An arginine on an exposed loop of the target, a GyrI-like small molecule binding domain-containing protein, stood out at this site: both a strand and a helix of the 64-residue starting minibinder rested against it.

Target sequence: MAFDYKKEYKDLYQPKRMPAIVTVPAMRFVAVDGVGDPNEEGGDYAKAMQLLYGISFTIKMNKKSNNPDEHIDGYFDYTVPPLEGLWSMEKGVPGVDYTRKTDFYWTSMIRLPEFVTDEVFAWAKASFASKHPEVDINRAYLFDFDEGVVAQVMHKGPYDDEPATVTILDGYARSQGYGLDFSDARRHHEIYLSDPRRAKPENLKTIIRHPVVKVG

Starting binder: MDNYYLLIYKTKKGELKELEVSIITNSDFQDELYDIMQEASNLSSEEVEKKVEELHDKYEDEFQ

Predicted starting complex, target first:
Amino acid sequence: MAFDYKKEYKDLYQPKRMPAIVTVPAMRFVAVDGVGDPNEEGGDYAKAMQLLYGISFTIKMNKKSNNPDEHIDGYFDYTVPPLEGLWSMEKGVPGVDYTRKTDFYWTSMIRLPEFVTDEVFAWAKASFASKHPEVDINRAYLFDFDEGVVAQVMHKGPYDDEPATVTILDGYARSQGYGLDFSDARRHHEIYLSDPRRAKPENLKTIIRHPVVKVG
Amino acid sequence: MDNYYLLIYKTKKGELKELEVSIITNSDFQDELYDIMQEASNLSSEEVEKKVEELHDKYEDEFQ
Repeated sequence: MAFDYKKEYKDLYQPKRMPAIVTVPAMRFVAVDGVGDPNEEGGDYAKAMQLLYGISFTIKMNKKSNNPDEHIDGYFDYTVPPLEGLWSMEKGVPGVDYTRKTDFYWTSMIRLPEFVTDEVFAWAKASFASKHPEVDINRAYLFDFDEGVVAQVMHKGPYDDEPATVTILDGYARSQGYGLDFSDARRHHEIYLSDPRRAKPENLKTIIRHPVVKVG
Repeated sequence: MDNYYLLIYKTKKGELKELEVSIITNSDFQDELYDIMQEASNLSSEEVEKKVEELHDKYEDEFQ
């Protein structure tokens, strides 16, 4: 039975519809950076998805390798967890502006188990690239991220309804004595629990996290 | 914004084809998708699309 981060860490991956303040521990990710509208067909975002899942599945499926040179110390089978994204605008603009999608800066990322060292990650990139010569493998990097204290909430519904949820989330944070703490490293964060290609818009689930700091 | 894999494979003519494949957090689904990824270059585009749709149908209840 494969380890499932979503089931084991419900406070991180199954928040309630009501906002909460939580502390997110340091995690390791495979990540890809980009700029622009994620909805652009055939665009850079789609290429990032190929890299993230291609590398992630290569790591997961190491369980099927008979090559002793591919042995991973501390390996365990796991379910590749949901896609996440860190989003921002140009420097000096806090958070995101939903009316300016072509100006988005994004880091798309997928959580990796701690057994994924620099050496394991290098193997996974080389392995995936050898089978997929069309990719720009050097775009993918190993990302250690210590997110810390955030306000988080489950958003249910279409992505275009997120501004209303964000207003509620940020208002909640203020009511609890926290201010927003956006910076270059502390960004608007989303975790995608569904896919609009196969789910009805009203059933889409997205976790939203905003960085916060206690203020008086 | 979306949980999908961009599956790229070559046709018999050497043309790269692309297919967006929705992902769920289910280990068996992920294992089965990986198998499709590994064999895609040996299949026609119609066979690849059929295998992906059959996979999605098998796990239909998880996409709700």

That residue was Arg198. Nearby, the binder's N-terminus lay among target Tyr45, Trp87, Tyr159 and Tyr192, while its first helix covered target Phe57 and Met61. All structures and effects described here were computed by a predictive model, and no binding was measured. Substitutions always refer to the binder.

## Variant 1: N3L, T25S, Y34F

With N3L, T25S and Y34F, predicted binding was greatly reduced relative to the starting design. Binder loop residue Asn3 had hydrogen-bonded to target Tyr53 and the backbones of Leu83, Tyr192 and Ser194, which leucine's nonpolar side chain could not do. Binder Ser25 added a bond to the target's Val80 backbone, and Phe34 touched target Met61 but no longer Phe57. The lost polar network was a plausible cause, though untested alone.

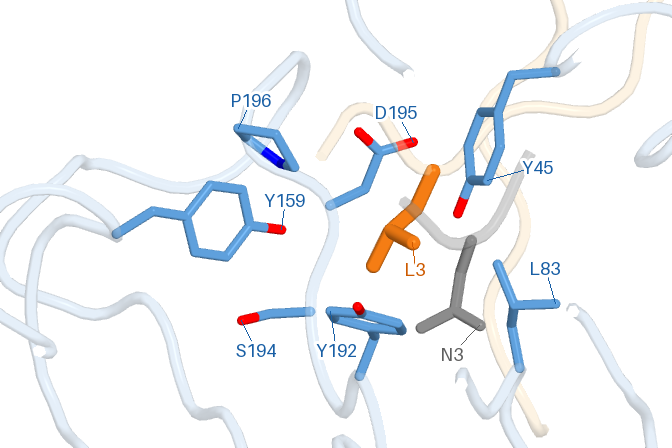
N3L near target Leu83, Tyr192 and Ser194, with the old side chain gray, the new one orange and target residues blue. These views use one predicted model apiece and draw its polar contacts as dashes; only those that persist from model to model count as bonds in the text.

## Variant 2: L16F, S27N, Y34L

L16F, S27N and Y34L left predicted binding essentially unchanged. Binder Phe16, on the second strand, only grazed target Lys131. In the first helix, Asn27 kept serine's hydrogen bond to target Lys60 and added one to Thr79, while Leu34 still covered target Phe57 and Met61. Binder Asp2 lost its bonds to target Tyr45 and Tyr159, perhaps offsetting any gain. The starting design was retained.

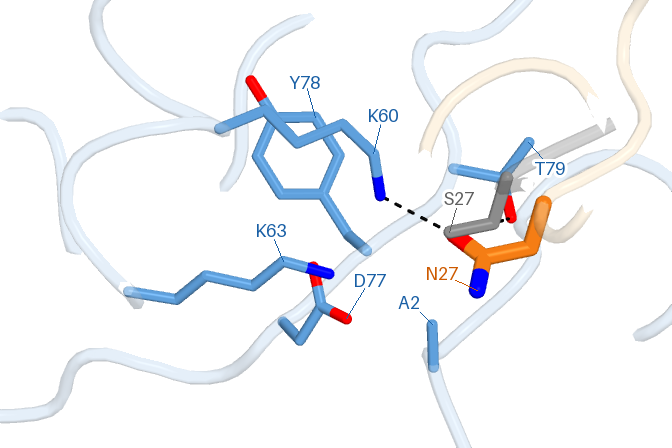
S27N beside target Ala2, Lys60 and Thr79.

## Variant 3: I8F

The I8F variant was predicted to bind worse. On the binder's first strand, Ile8 had touched target Gln50 and Glu134, but phenylalanine met only Gln50. Binder Asp2 also lost its salt bridge to target Arg197. A rigid ring may have been too bulky for this polar spot.

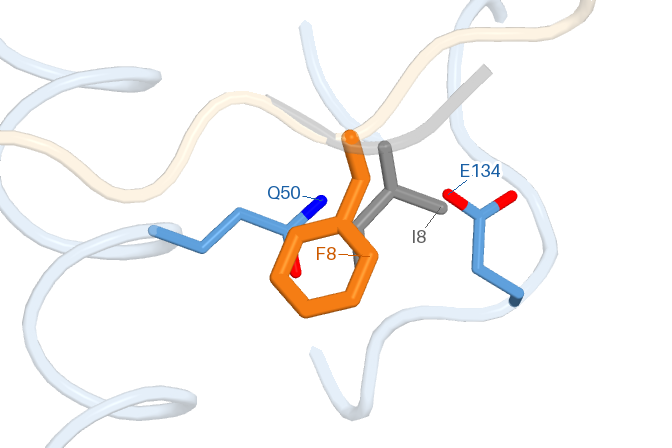
I8F with target Gln50 and Glu134.

## Variant 4: S22P, T25I, Y34M

Combining S22P, T25I and Y34M was expected to reduce affinity sharply. The model could not place this binder reliably, so its contacts were unknown. Previously, binder Ser22 and Thr25 had hydrogen-bonded to target Asp195 and Lys6, respectively, and Tyr34 had lain against target Phe57 and Met61. The replacements lacked hydroxyls, and proline could have distorted the second strand, but the effects could not be separated.

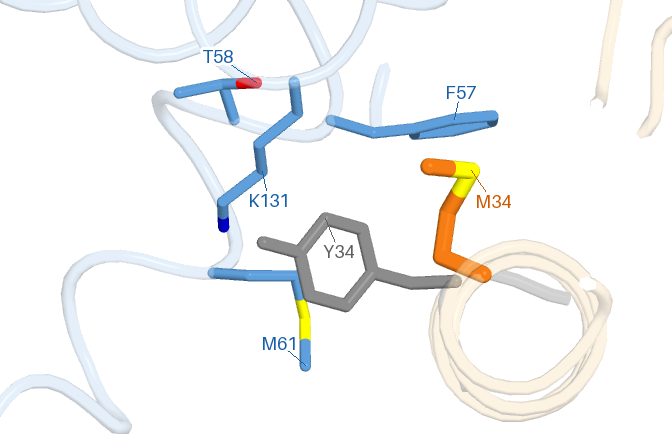
Y34M near target Phe57 and Met61, with the variant laid onto the earlier design's pose.

## Variant 5: N3D

N3D reduced predicted binding. Binder Asp3 still touched target Leu83 and Tyr192, but asparagine's hydrogen bonds to those backbones, Ser194 and Tyr53 disappeared. Although similar in shape, aspartate cannot donate a side-chain hydrogen bond, and it brought negative charge close to target Asp195. The pocket appeared to prefer a neutral amide.

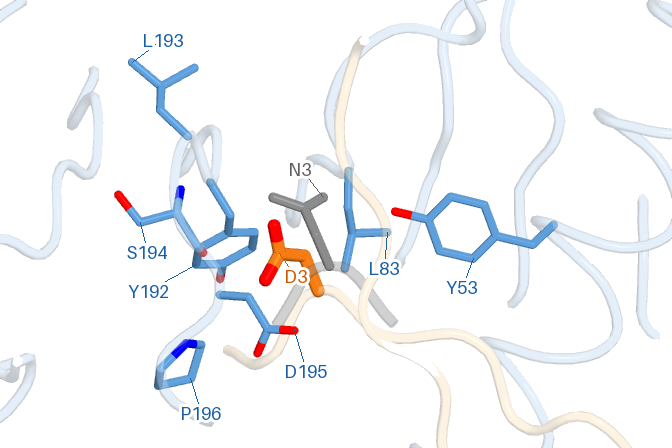
N3D among target Tyr53, Leu83, Tyr192 and Asp195.

## Variant 6: Y4F, I8V, S27D

Together, Y4F, I8V and S27D were expected to enhance affinity, and this became the best design so far. On the binder's first strand, Phe4 added target Tyr45 to the Ala46, Met49 and Arg197 contacts that tyrosine had made. The smaller Val8 kept target Glu134 but let go of Gln50. Binder Asp27 replaced a hydrogen bond to target Lys60 with a salt bridge, despite lying near target Asp77. Better packing or charge pairing could have explained the gain.

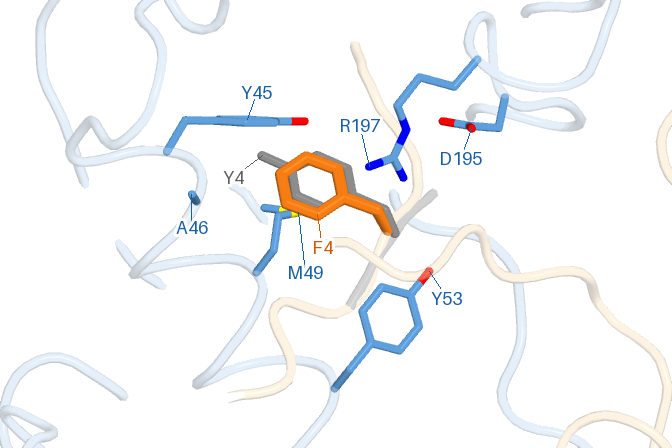
Y4F against target Tyr45, Ala46, Met49 and Arg197.

## Variant 7: D2E, N3D, E53D

A variant carrying D2E, N3D and E53D was predicted to bind far worse than the best design so far. Binder Glu2 touched target Pro196 but lost the backbone bond to Tyr45. Binder Asp3 held on to target Tyr53 this time, yet lost its backbone bond to Asp195. In the second helix, Asp53 gave up glutamate's salt bridge to target Arg198, probably for lack of reach. These losses may have compounded the cost already seen for N3D.

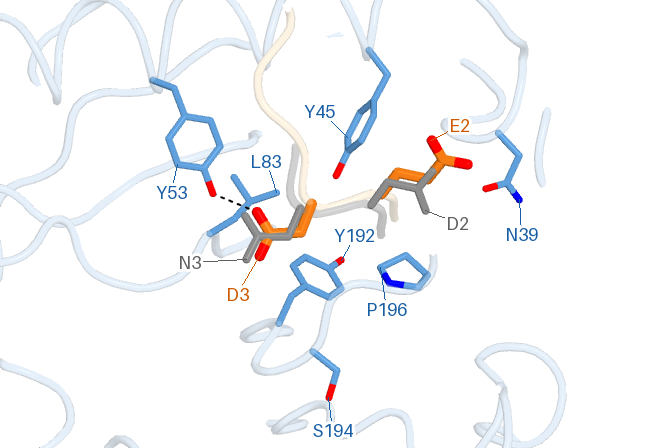
D2E and N3D near target Tyr45, Tyr53, Leu83 and Pro196.

## Variant 8: L6M, E20W, F63Y

Predicted binding fell steeply with L6M, E20W and F63Y. Binder Met6 kept leucine's contact with target Gln50 but lost Ala46. On the second strand, Trp20 met target Ala46 and gave up glutamate's salt bridge to Arg197. Binder Tyr63 rested on target Arg198 as phenylalanine had. The missing charge pair was a reasonable suspect, without being isolated.

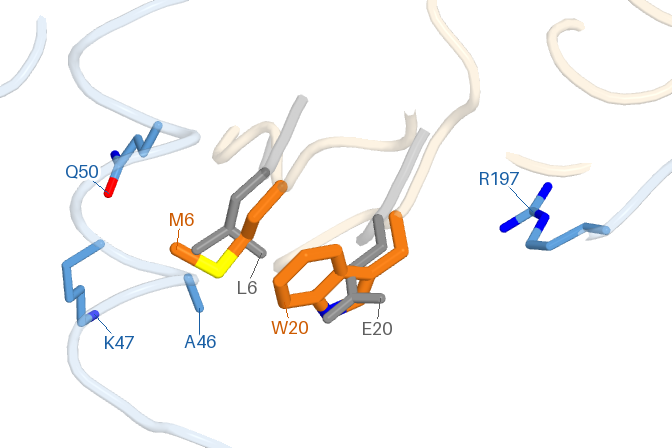
L6M and E20W near target Ala46, Gln50 and Arg197.

## Variant 9: F63Q

F63Q alone was expected to reduce affinity substantially. At the end of the binder's second helix, glutamine touched target Arg198 just as phenylalanine had, so the contacts did not explain the drop. An aromatic ring may have offered the arginine a better packing surface or stabilized the binder's fold.

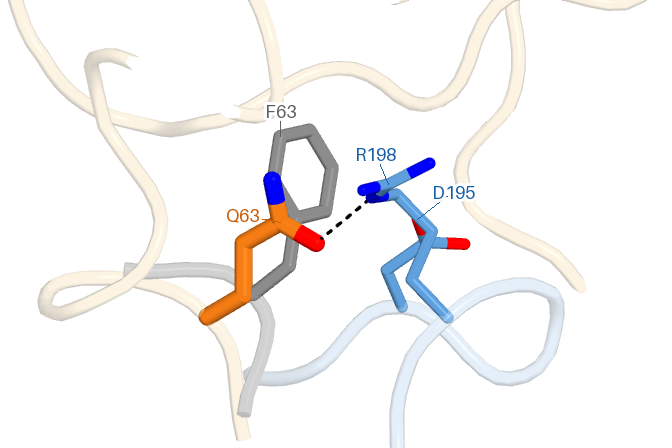
F63Q near target Asp195 and Arg198.

## Variant 10: Y34M

With only Y34M, the binder was predicted to bind much worse. Its Tyr34 had rested on target Met61, whereas Met34 lay against target Arg17, Met18, Pro19 and Ile168 in a different binding pose. Since leucine had been tolerated in variant 2, a ring did not seem essential; flexible methionine may have defined the helix's packing surface less well. This substitution could also have contributed to the result of variant 4.

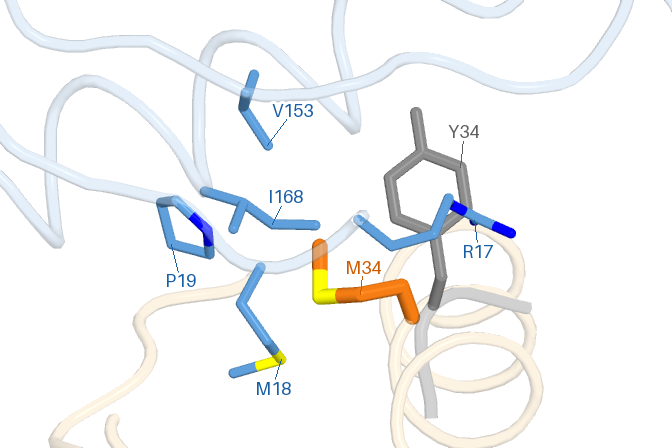
Y34M near target Arg17, Met18, Pro19 and Ile168, with the old binder laid onto the new pose.

## Variant 11: Y5N, V8Y, E20D

Y5N, V8Y and E20D greatly reduced predicted binding. Binder Tyr5 had covered target Gln50 and Tyr53; asparagine lost Gln50 and hydrogen-bonded to Arg197. Binder Tyr8 touched target Gln50 instead of Glu134, echoing I8F, and the shorter Asp20 lost the salt bridge to target Arg197. Any of these changes to the binder's strands could have been costly.

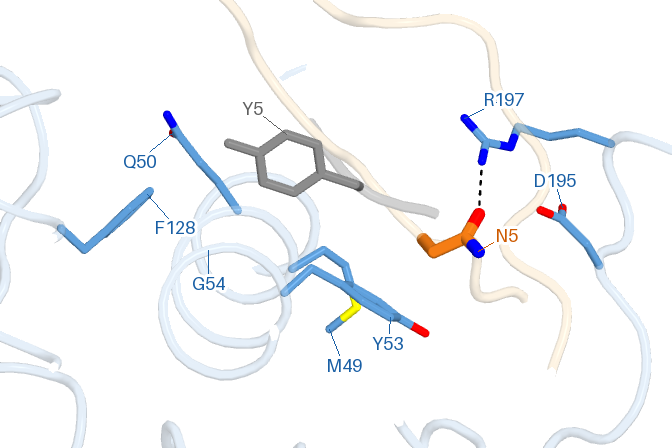
Y5N near target Gln50, Tyr53 and Arg197.

## Variant 12: D2G

D2G improved predicted binding and was carried into the best design so far. Binder Asp2 had bonded to target Tyr45 through its backbone while holding a negative charge near target Asp195. Glycine removed that charge, and its backbone bonded to target Tyr159 instead. Binder Met1 gained a backbone bond to target Arg197, and Asn3 recovered its bond to the target's Leu83 backbone. Less repulsion and more backbone freedom probably helped the N-terminus settle.

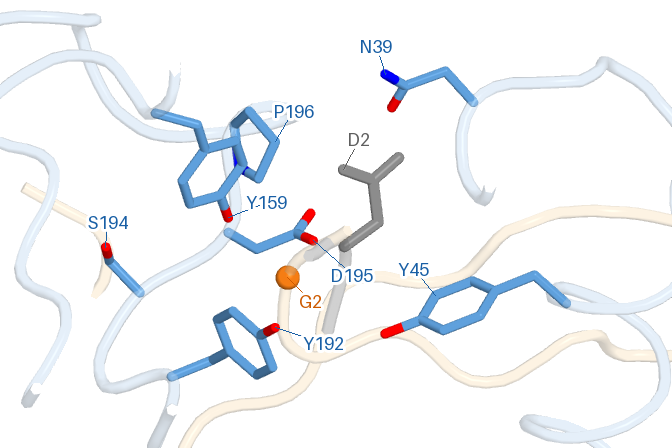
D2G near target Tyr45, Tyr159 and Asp195.

## Variant 13: I23M, M37E, H56Q

The set I23M, M37E and H56Q was predicted to bind better, and all were carried forward. Binder loop residue Met23 covered target Tyr53 and Phe57 as isoleucine had. In the first helix, Glu37 traded methionine's contact with target Phe57 for a hydrogen bond to His132. In the second, Gln56 stayed against target Arg198 and added a bond through its backbone. The binder's N-terminus also shifted, with Met1 bonding to target Pro38 and Asn39. The new polar contacts may have helped, but no substitution was tested separately.

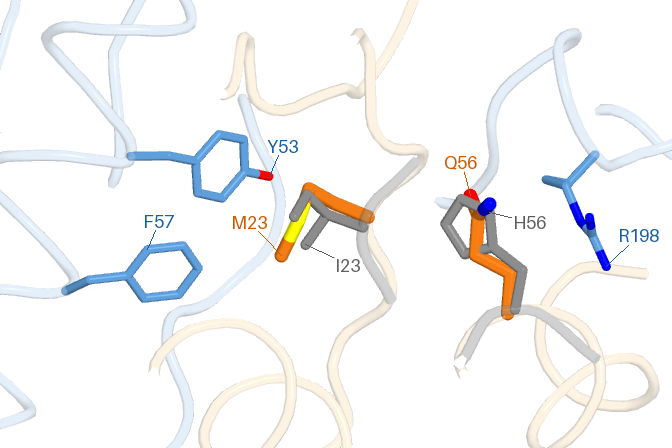
I23M and H56Q with target Tyr53, Phe57 and Arg198.

## Variant 14: G2F

G2F was expected to reduce affinity relative to variant 13. Binder Phe2 kept the backbone bond to target Tyr45 and added packing against Pro196 and Arg197. However, binder Met1 lost its hydrogen bonds to target Pro38, Asn39 and Arg197. The ring seemed to gain surface at the expense of its neighbour's fit.

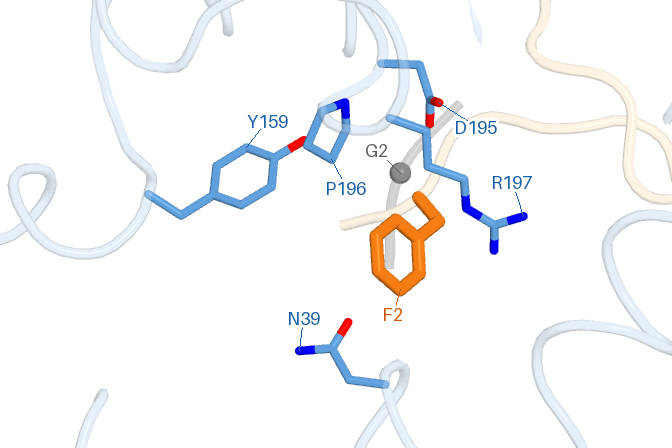
G2F near target Asn39, Pro196 and Arg197.

## Variant 15: F4L

Predicted binding was reduced by F4L. Leucine still touched target Ala46, Met49 and Arg197 but missed Tyr45. Binder Met1 and Gly2 also lost backbone bonds to target Pro38 and Tyr45, respectively. An aromatic ring probably filled this space better and supported the adjoining N-terminus.

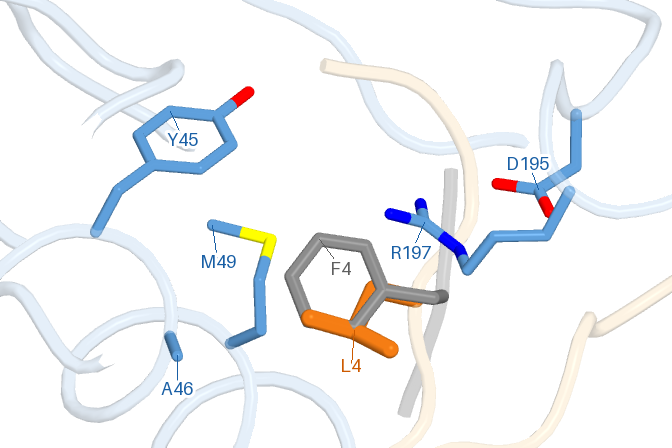
F4L among target Tyr45, Ala46, Met49 and Arg197.

## Variant 16: F4Y, T25S, F63Y

With F4Y, T25S and F63Y, predicted binding stayed about level, and the set was not adopted. Binder Tyr4 and Tyr63 reproduced the target contacts of the phenylalanines. Binder Ser25 stayed on target Lys6, exchanged Thr79 for Pro81 and Pro82, and hydrogen-bonded to Lys6 and Val80. Barring compensation, this suggested that either ring served at positions 4 and 63, and that T25S and F63Y had not driven the losses in variants 1 and 8.

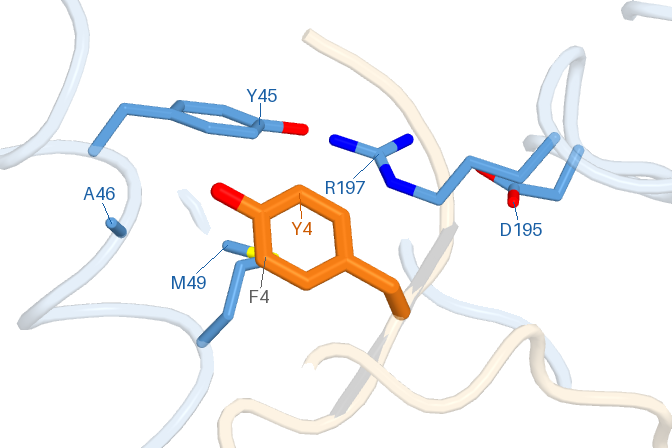
F4Y beside target Tyr45, Ala46, Met49 and Arg197.

## Variant 17: D57E

D57E made no appreciable difference to predicted binding and was not kept. In the binder's second helix, Asp57 had formed a salt bridge with target Arg198, whereas glutamate only brushed it. That bridge may have been dispensable because binder Glu53 also paired with the arginine.

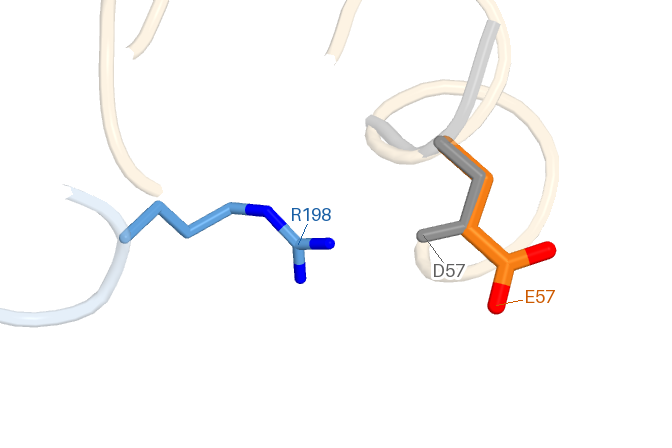
D57E beside target Arg198.

## What the predictions favored

Variant 13 was the best design overall, with a confidently modelled interface and far better predicted binding than the start. It carried D2G, Y4F, I8V, I23M, S27D, M37E and H56Q.

Final binder: MGNFYLLVYKTKKGELKELEVSMITNDDFQDELYDIEQEASNLSSEEVEKKVEELQDKYEDEFQ

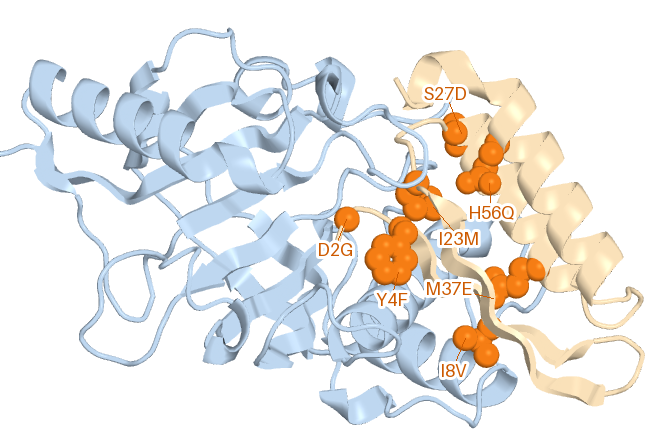
The final complex, with the target pale blue, the binder pale orange and side chains that differ from the start as orange spheres.

The predictions favored a closely fitted binder N-terminus: Met1 among the target's aromatic residues, glycine at position 2, the neutral amide of Asn3 by target Tyr53 and Tyr192, and an aromatic ring at position 4 against target Tyr45 and Met49. Binder Tyr5, Met23 and Leu33 covered target Phe57, while position 34 suited tyrosine, or possibly leucine, against target Met61. An aromatic residue was preferred at binder position 63, beside target Arg198.

Around this core, the favored designs paired binder acids with target bases: Glu20 with Arg197, Glu53 with Arg198, and Asp27 and Asp31 with Lys60. Support for the individual pairs came only from combined substitutions or modelled contacts.

The predictions argued against acids at binder positions 2 and 3 near target Asp195, large rings at 2 or 8, leucine at 4, methionine at 34 and glutamine at 63. Less directly, they disfavored shortening Glu20 or Glu53 to aspartate, which left the target's arginines out of reach.